# Design review: a nanobody against a Vibrio Hpt domain-containing protein

The starting design is a 124-residue nanobody (VHH) that sits against a helical surface of an Hpt domain-containing protein from Vibrio. The target sequence may cover only one domain of that protein.

Target sequence: MSNTEFPILDQNVVDQVVSDTGIEILPLLIDSYLDESKIRLGNIAQAVESKDGETLEFEVHTLGSTSLAIGVEALGRLSRQIEHLCLEGKHDEAFALYPQVSELAERSHSALQTLKQGL

Starting nanobody: QVQLVESGGGLVQAGGSLRLSCAASRRTSSILSMAWFRQAPGKEREFVAKIMFLASITTYGDSVKGRFTISRDKGKNTVYLQMDSLKPEDTAVYYCAAADKLILSVSPESLDYWGQGTQVTVSS

Co-folded model of the target and the binder:
């Protein structure tokens, strides 16, 4: 637990996405991210339950990359941390972080819904 | 370093179809957009198709719209270019390109990584 946690949403990244794609595309990007991340999170939960480090590594890599790209910073960074543990063969440590992933994902999804509603 | 490997090129008769594939290596960095460009001998490189991975937003060059379809494999950093109703004018080296950002630009300067290309030849 760290007070140096990354923000749930990095507004600078969100602003850059809008600059690159247009404000009218942002709701579509948010909806697509919500759908995609729910699939990744389901696969992550299953990988943790079955102690499948290889699948976990793949899924957190994907979740991390898409999260950071749209400005879902804290979840993206946690996903990177888990990925690094998997790459180092520290699978039990990676599995132990899953409750934090689940909780942070809920907060991240709520923040994105709020952002979308204010457009 | 990202590596892009094209496959599926070859010789086909006019009116035929061909499917190109491009696979990107998995690394800690991620590919978020992929595109196809083509270049015929003596001509400028031409935009063919682009897909933004997150929302699956596709863009096509005017000369191929309605005939070509770009798609991706959701489980992998792989894209496909389905080319239908091929014409001799489609003869070119086809290049796969990629970027690690979400952008709609079809400019070649917006792509960070390029493959070595695959030859497509359409005979009449």

Residues are numbered sequentially along each chain, not by an antibody scheme. All structures and binding effects here are computed, and would need testing at the bench.

In CDR1, binder Arg26 rests on target Phe58, Ser30 hydrogen-bonds to target Ser65, and Leu32 lies against target Ala69. In CDR2, Leu54 nestles among target Leu29, Ser32, Tyr33 and Ile70, with a backbone hydrogen bond to that serine, while Ala55 and Ile57 meet target Leu28 and Ile25 respectively. CDR3 places Leu102 on target Ala69 and Leu104 on target Thr21. Framework Lys74 forms a salt bridge with target Glu36.

## S30D

The CDR1 mutation S30D gives a better predicted binder than the starting design. Aspartate keeps the serine's hydrogen bond to target Ser65, packs against that residue, and adds a salt bridge with target Arg80. Placing a negative charge beside the arginine without giving up the existing bond probably explains the gain. This candidate becomes the current lead.

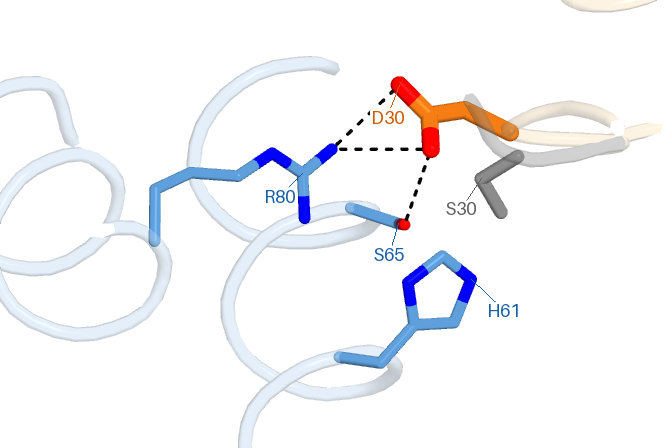
The S30D site with target His61, Ser65 and Arg80, showing the old side chain in gray, the new one in orange and target residues in blue. These views use one predicted model apiece and draw its polar contacts as dashes; the text counts only contacts that most of the models share.

## T28Y

With T28Y, also in CDR1, predicted affinity rises over the current lead. Binder Thr28 has no consistent contact with the target, whereas tyrosine hydrogen-bonds to target Glu57 and lies against both Glu57 and His61. A broad ring with a polar tip seems to put an idle position to use. The current lead now carries S30D/T28Y.

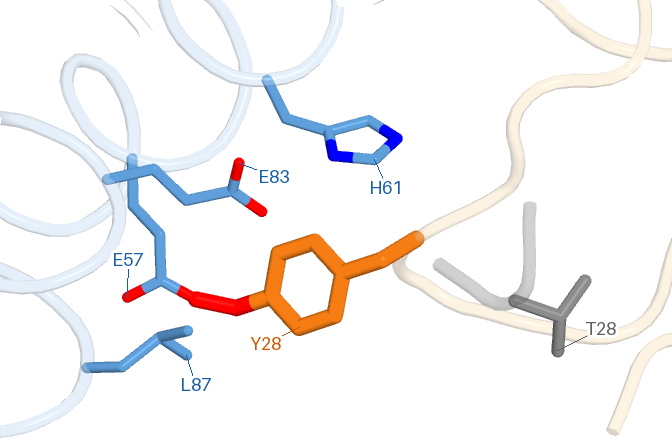
T28Y, with the old binder laid onto the new pose, beside target Glu57, His61, Glu83 and Leu87.

## I103G

Removing a CDR3 side chain through I103G leaves predicted affinity about the same. Binder Ile103 leans on target Asp20, while glycine only grazes target Asp20 and Thr21. Contact between a hydrocarbon side chain and a charged residue may simply be worth little here. The current lead keeps Ile103.

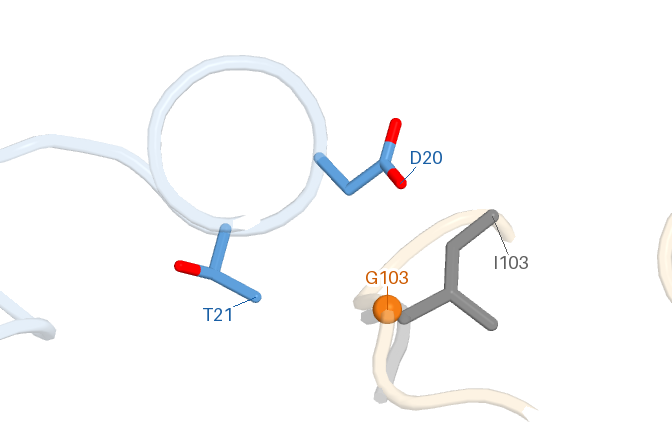
I103G shown with target Asp20 and Thr21.

## Y28K

The Y28K candidate underperforms the current lead in silico. Lysine trades the tyrosine's hydrogen bond and packing at target Glu57 for salt bridges with target Glu57 and Glu83, and lies along target Phe58 and His61. In CDR3, a backbone-to-backbone hydrogen bond that the current lead makes between binder Leu104 and target Asp20 disappears.

The charge pairing looks attractive, but it requires shedding water and immobilizing a flexible chain, so it may not repay the loss of the ring and the backbone bond. Tyr28 stays.

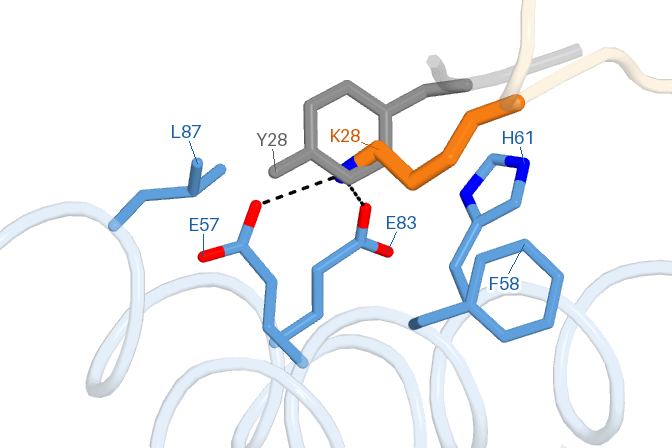
Y28K among target Glu57, Phe58, His61, Glu83 and Leu87.

## D30E

Lengthening the CDR1 acid with D30E brings a large predicted loss. Glutamate makes neither the aspartate's hydrogen bond to target Ser65 nor its salt bridge with target Arg80, and only brushes target His61 and Ser65. The backbone bond from binder Leu104 to target Asp20 also goes. Since the charge is unchanged, the likely problem is geometry, with the extra methylene putting the carboxylate out of register with its partners. The mutation is dropped.

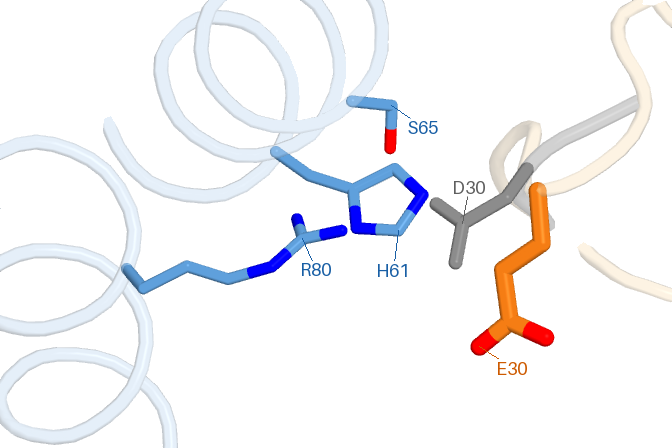
D30E alongside target His61, Ser65 and Arg80.

## D30N

D30N, which swaps the acid for an amide of similar size, is expected to give a weaker binder than the current lead. Asparagine preserves the hydrogen bond to target Ser65 but has no salt bridge with target Arg80. Binder Tyr28 also loses its packing on target His61, and binder Leu104 its backbone bond to target Asp20.

Taken with serine and glutamate, this suggests that the position needs both a short side chain and a negative charge. Asp30 is retained.

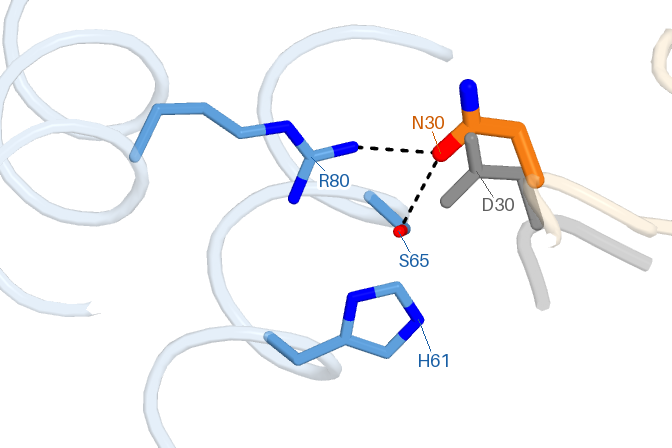
D30N in close-up with target His61, Ser65 and Arg80.

## L32Q

Predicted affinity rises sharply with L32Q in CDR1. Like leucine, glutamine rests against target Ala69, but it also hydrogen-bonds to target Ser65. In CDR3, binder Leu102 gains packing against target Val17 and Ile70.

Glutamine appears to suit a border between nonpolar and polar surface, offering its methylenes to the alanine and its amide to the serine. The closer fit of CDR3 may contribute as well. The current lead becomes S30D/T28Y/L32Q.

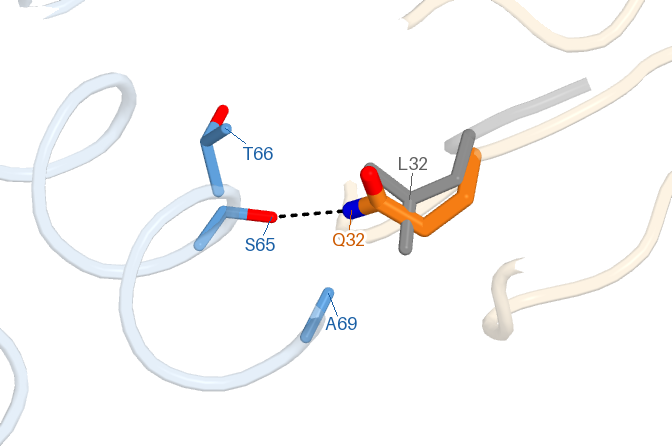
L32Q next to target Ser65, Thr66 and Ala69.

## L102I

The CDR3 mutation L102I performs about level with the current lead in silico. Leucine touches target Val17, Ala69 and Ile70; isoleucine keeps the latter pair and exchanges Val17 for target Leu29. This looks like an even trade within a hydrophobic patch that accepts either branching pattern. Leu102 remains.

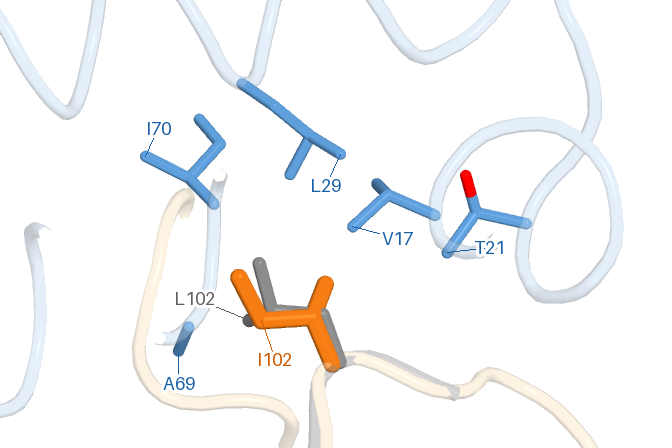
L102I with target Val17, Thr21, Leu29, Ala69 and Ile70.

## M52L

M52L in CDR2 makes no appreciable difference to predicted affinity. Methionine and leucine alike only skim target Thr21 and Leu29. Elsewhere, binder Ala55 gains a backbone hydrogen bond to target Ser32 and binder Ile57 picks up target Ile25, while binder Leu102 loses target Val17 and Ile70. The gains in CDR2 plausibly offset the losses in CDR3, and the mutation is not carried forward.

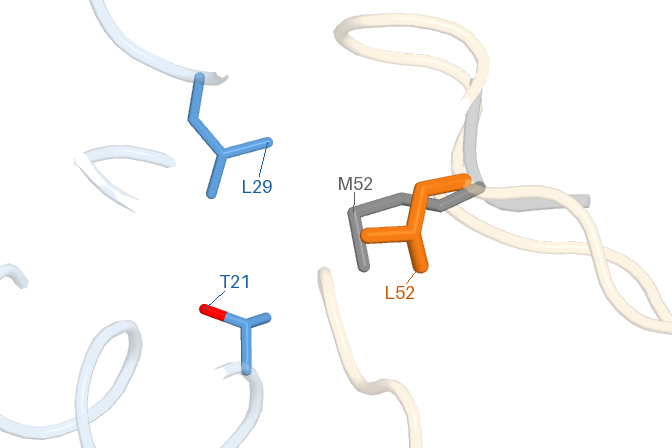
M52L near target Thr21 and Leu29.

## Y28V

Y28V yields a poorer predicted binder. In the current lead, Tyr28 hydrogen-bonds to target Glu57 and spreads over target Glu57, Phe58 and His61, whereas valine finds no lasting contact. Nearby hydrogen bonds vanish too, from the backbone of binder Ser29 to target His61 and from binder Gln32 to target Ser65.

Like the original threonine, valine is beta-branched and apparently too short to reach. The ring may also help hold the rest of CDR1 in place. Tyr28 is kept.

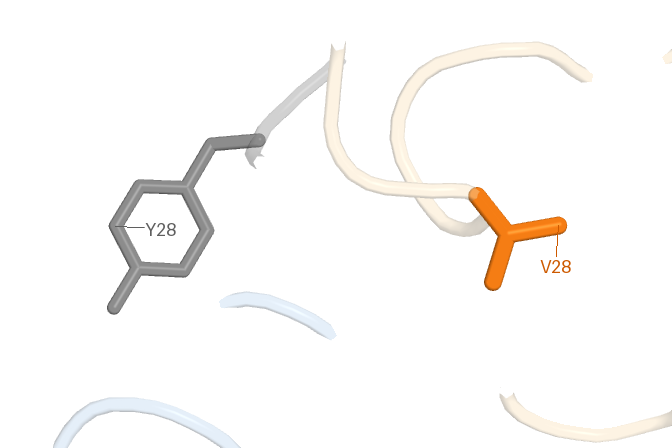
Y28V, with the old binder laid onto the new pose and no target residue close enough to draw.

## S56D

Adding a negative charge to CDR2 with S56D leaves predicted binding essentially unchanged. Neither serine nor aspartate engages the target steadily, so the charge has no evident partner. Binder Ile57 gains contact with target Ile25 as binder Leu102 loses target Val17, with no apparent net effect. The current lead keeps Ser56.

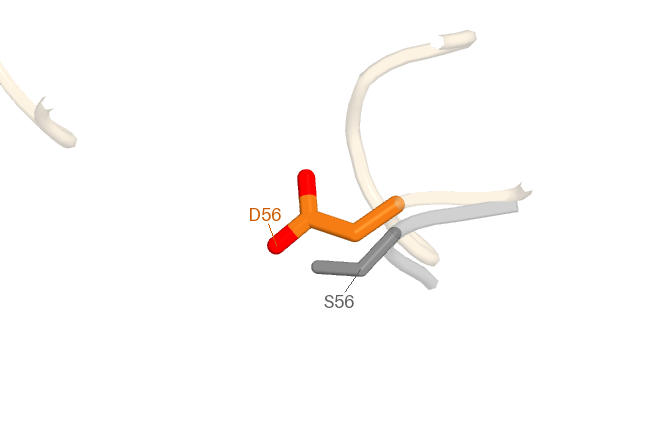
The S56D site, where no target residue is near enough to be drawn.

## L54V

Shortening a CDR2 side chain with L54V makes predicted affinity fall steeply. In the current lead, Leu54 fits against target Leu29, Ser32 and Tyr33. Valine packs only against target Leu29, although its backbone hydrogen-bonds to target Ser32. Binder Leu102 also loses target Val17.

That Val17 contact disappears without penalty in S56D, so the likelier cause is an underfilled site at position 54, which a hydrogen bond does not make up for. Leu54 stays.

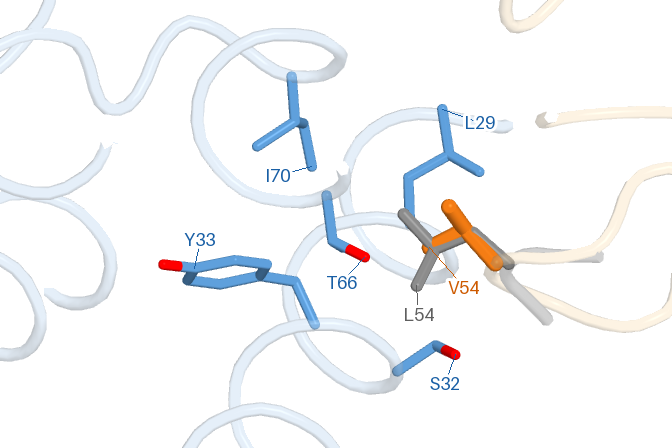
L54V amid target Leu29, Ser32, Tyr33, Thr66 and Ile70.

## I57F

The CDR2 mutation I57F results in a predicted loss. Isoleucine in the current lead touches target Leu28, and phenylalanine reaches target Ile25 as well, while binder Leu102 loses target Val17. These contacts do not clearly explain the result, since the ring adds a hydrophobic partner and the Val17 loss is tolerated elsewhere. Ile57 is retained.

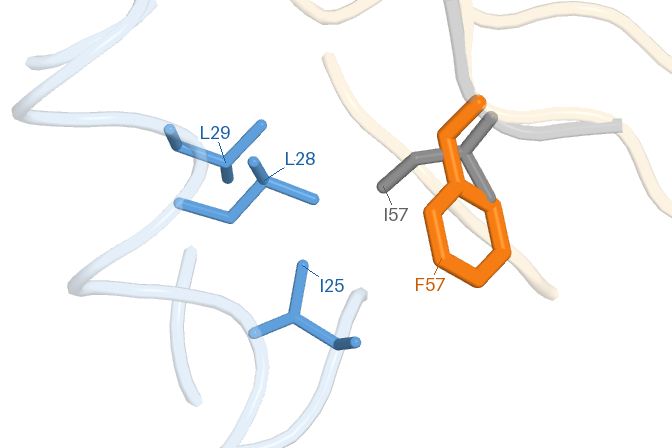
I57F beside target Ile25, Leu28 and Leu29.

## S107E

With S107E in CDR3, the candidate is expected to bind about as well as the current lead. Neither residue makes persistent contact with the target, so the added length and charge presumably have nothing to act on. The mutation is not adopted.

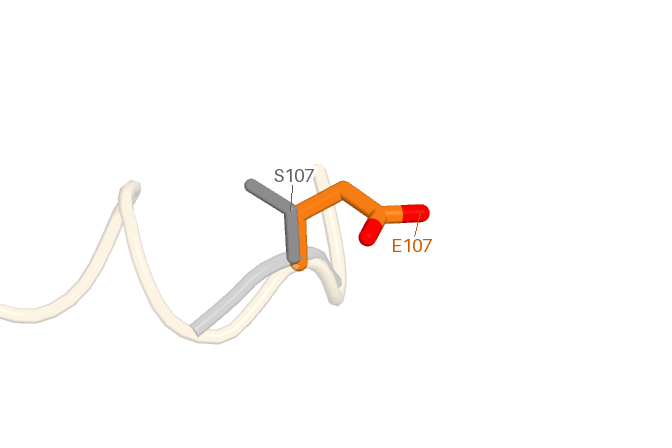
S107E in close-up, with no target residue within drawing distance.

## L54F

Placing an aromatic ring in CDR2 with L54F produces a far poorer predicted binder. Phenylalanine keeps leucine's contacts with target Ser32 and Tyr33 and reaches target Glu36 and Thr66, but loses target Leu29. Binder Ala55 comes off target Leu28, and binder Leu102 off target Val17.

The ring seems too bulky to sit as leucine does, trading nonpolar partners for polar ones and disturbing nearby packing. Together with L54V, this points to a site with little tolerance for a change in size. The current lead is unchanged.

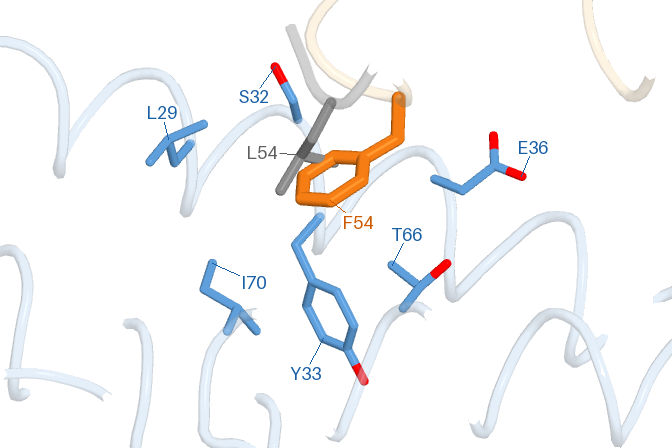
L54F among target Leu29, Ser32, Tyr33, Glu36, Thr66 and Ile70.

## S30D/T28Y/L32Q

The best design overall carries S30D/T28Y/L32Q, all in CDR1, and is a far better predicted binder than the starting nanobody. Its interface is modelled with confidence.

Final nanobody: QVQLVESGGGLVQAGGSLRLSCAASRRYSDIQSMAWFRQAPGKEREFVAKIMFLASITTYGDSVKGRFTISRDKGKNTVYLQMDSLKPEDTAVYYCAAADKLILSVSPESLDYWGQGTQVTVSS

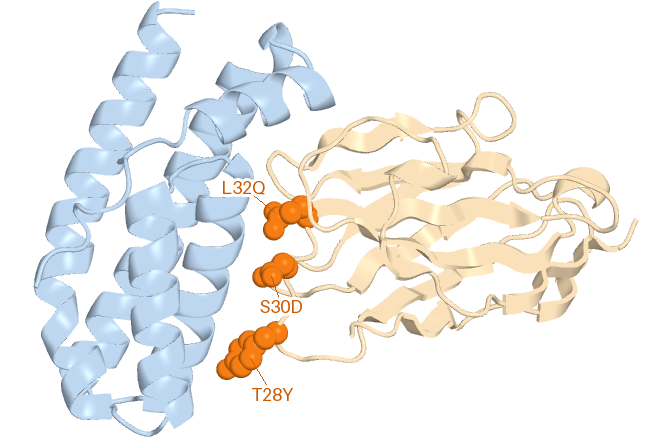
The whole final complex, with the target in pale blue, the binder in pale orange and the side chains changed by S30D/T28Y/L32Q as orange spheres.

## What this target wants from a binder

In CDR1, the predictions favor precisely placed polar groups. Binder position 28 does best with a tyrosine ring across target Glu57, Phe58 and His61, position 30 with a short acid between target Ser65 and Arg80, and position 32 with a glutamine spanning target Ser65 and Ala69. Around them in the final model, binder Arg27 pairs with target Glu54 and rests on target Phe58, and the backbone of binder Ser29 bonds to target His61.

In the other loops, the predictions favor aliphatic side chains of fitting size, above all binder Leu54 against target Leu29, Ser32 and Tyr33. Binder Ala55 and Ile57 cover target Leu28, and either leucine or isoleucine serves at position 102. Binder Leu104 rests on target Thr21 and makes a backbone bond to target Asp20.

The predictions argue most strongly against glutamate at binder position 30 and valine or phenylalanine at 54, and also against asparagine at 30, lysine or valine at 28, and phenylalanine at 57. The mutations tried at 52, 56, 103 and 107 change little. Added charge or bulk is expected to help only where the side chain also fits its site.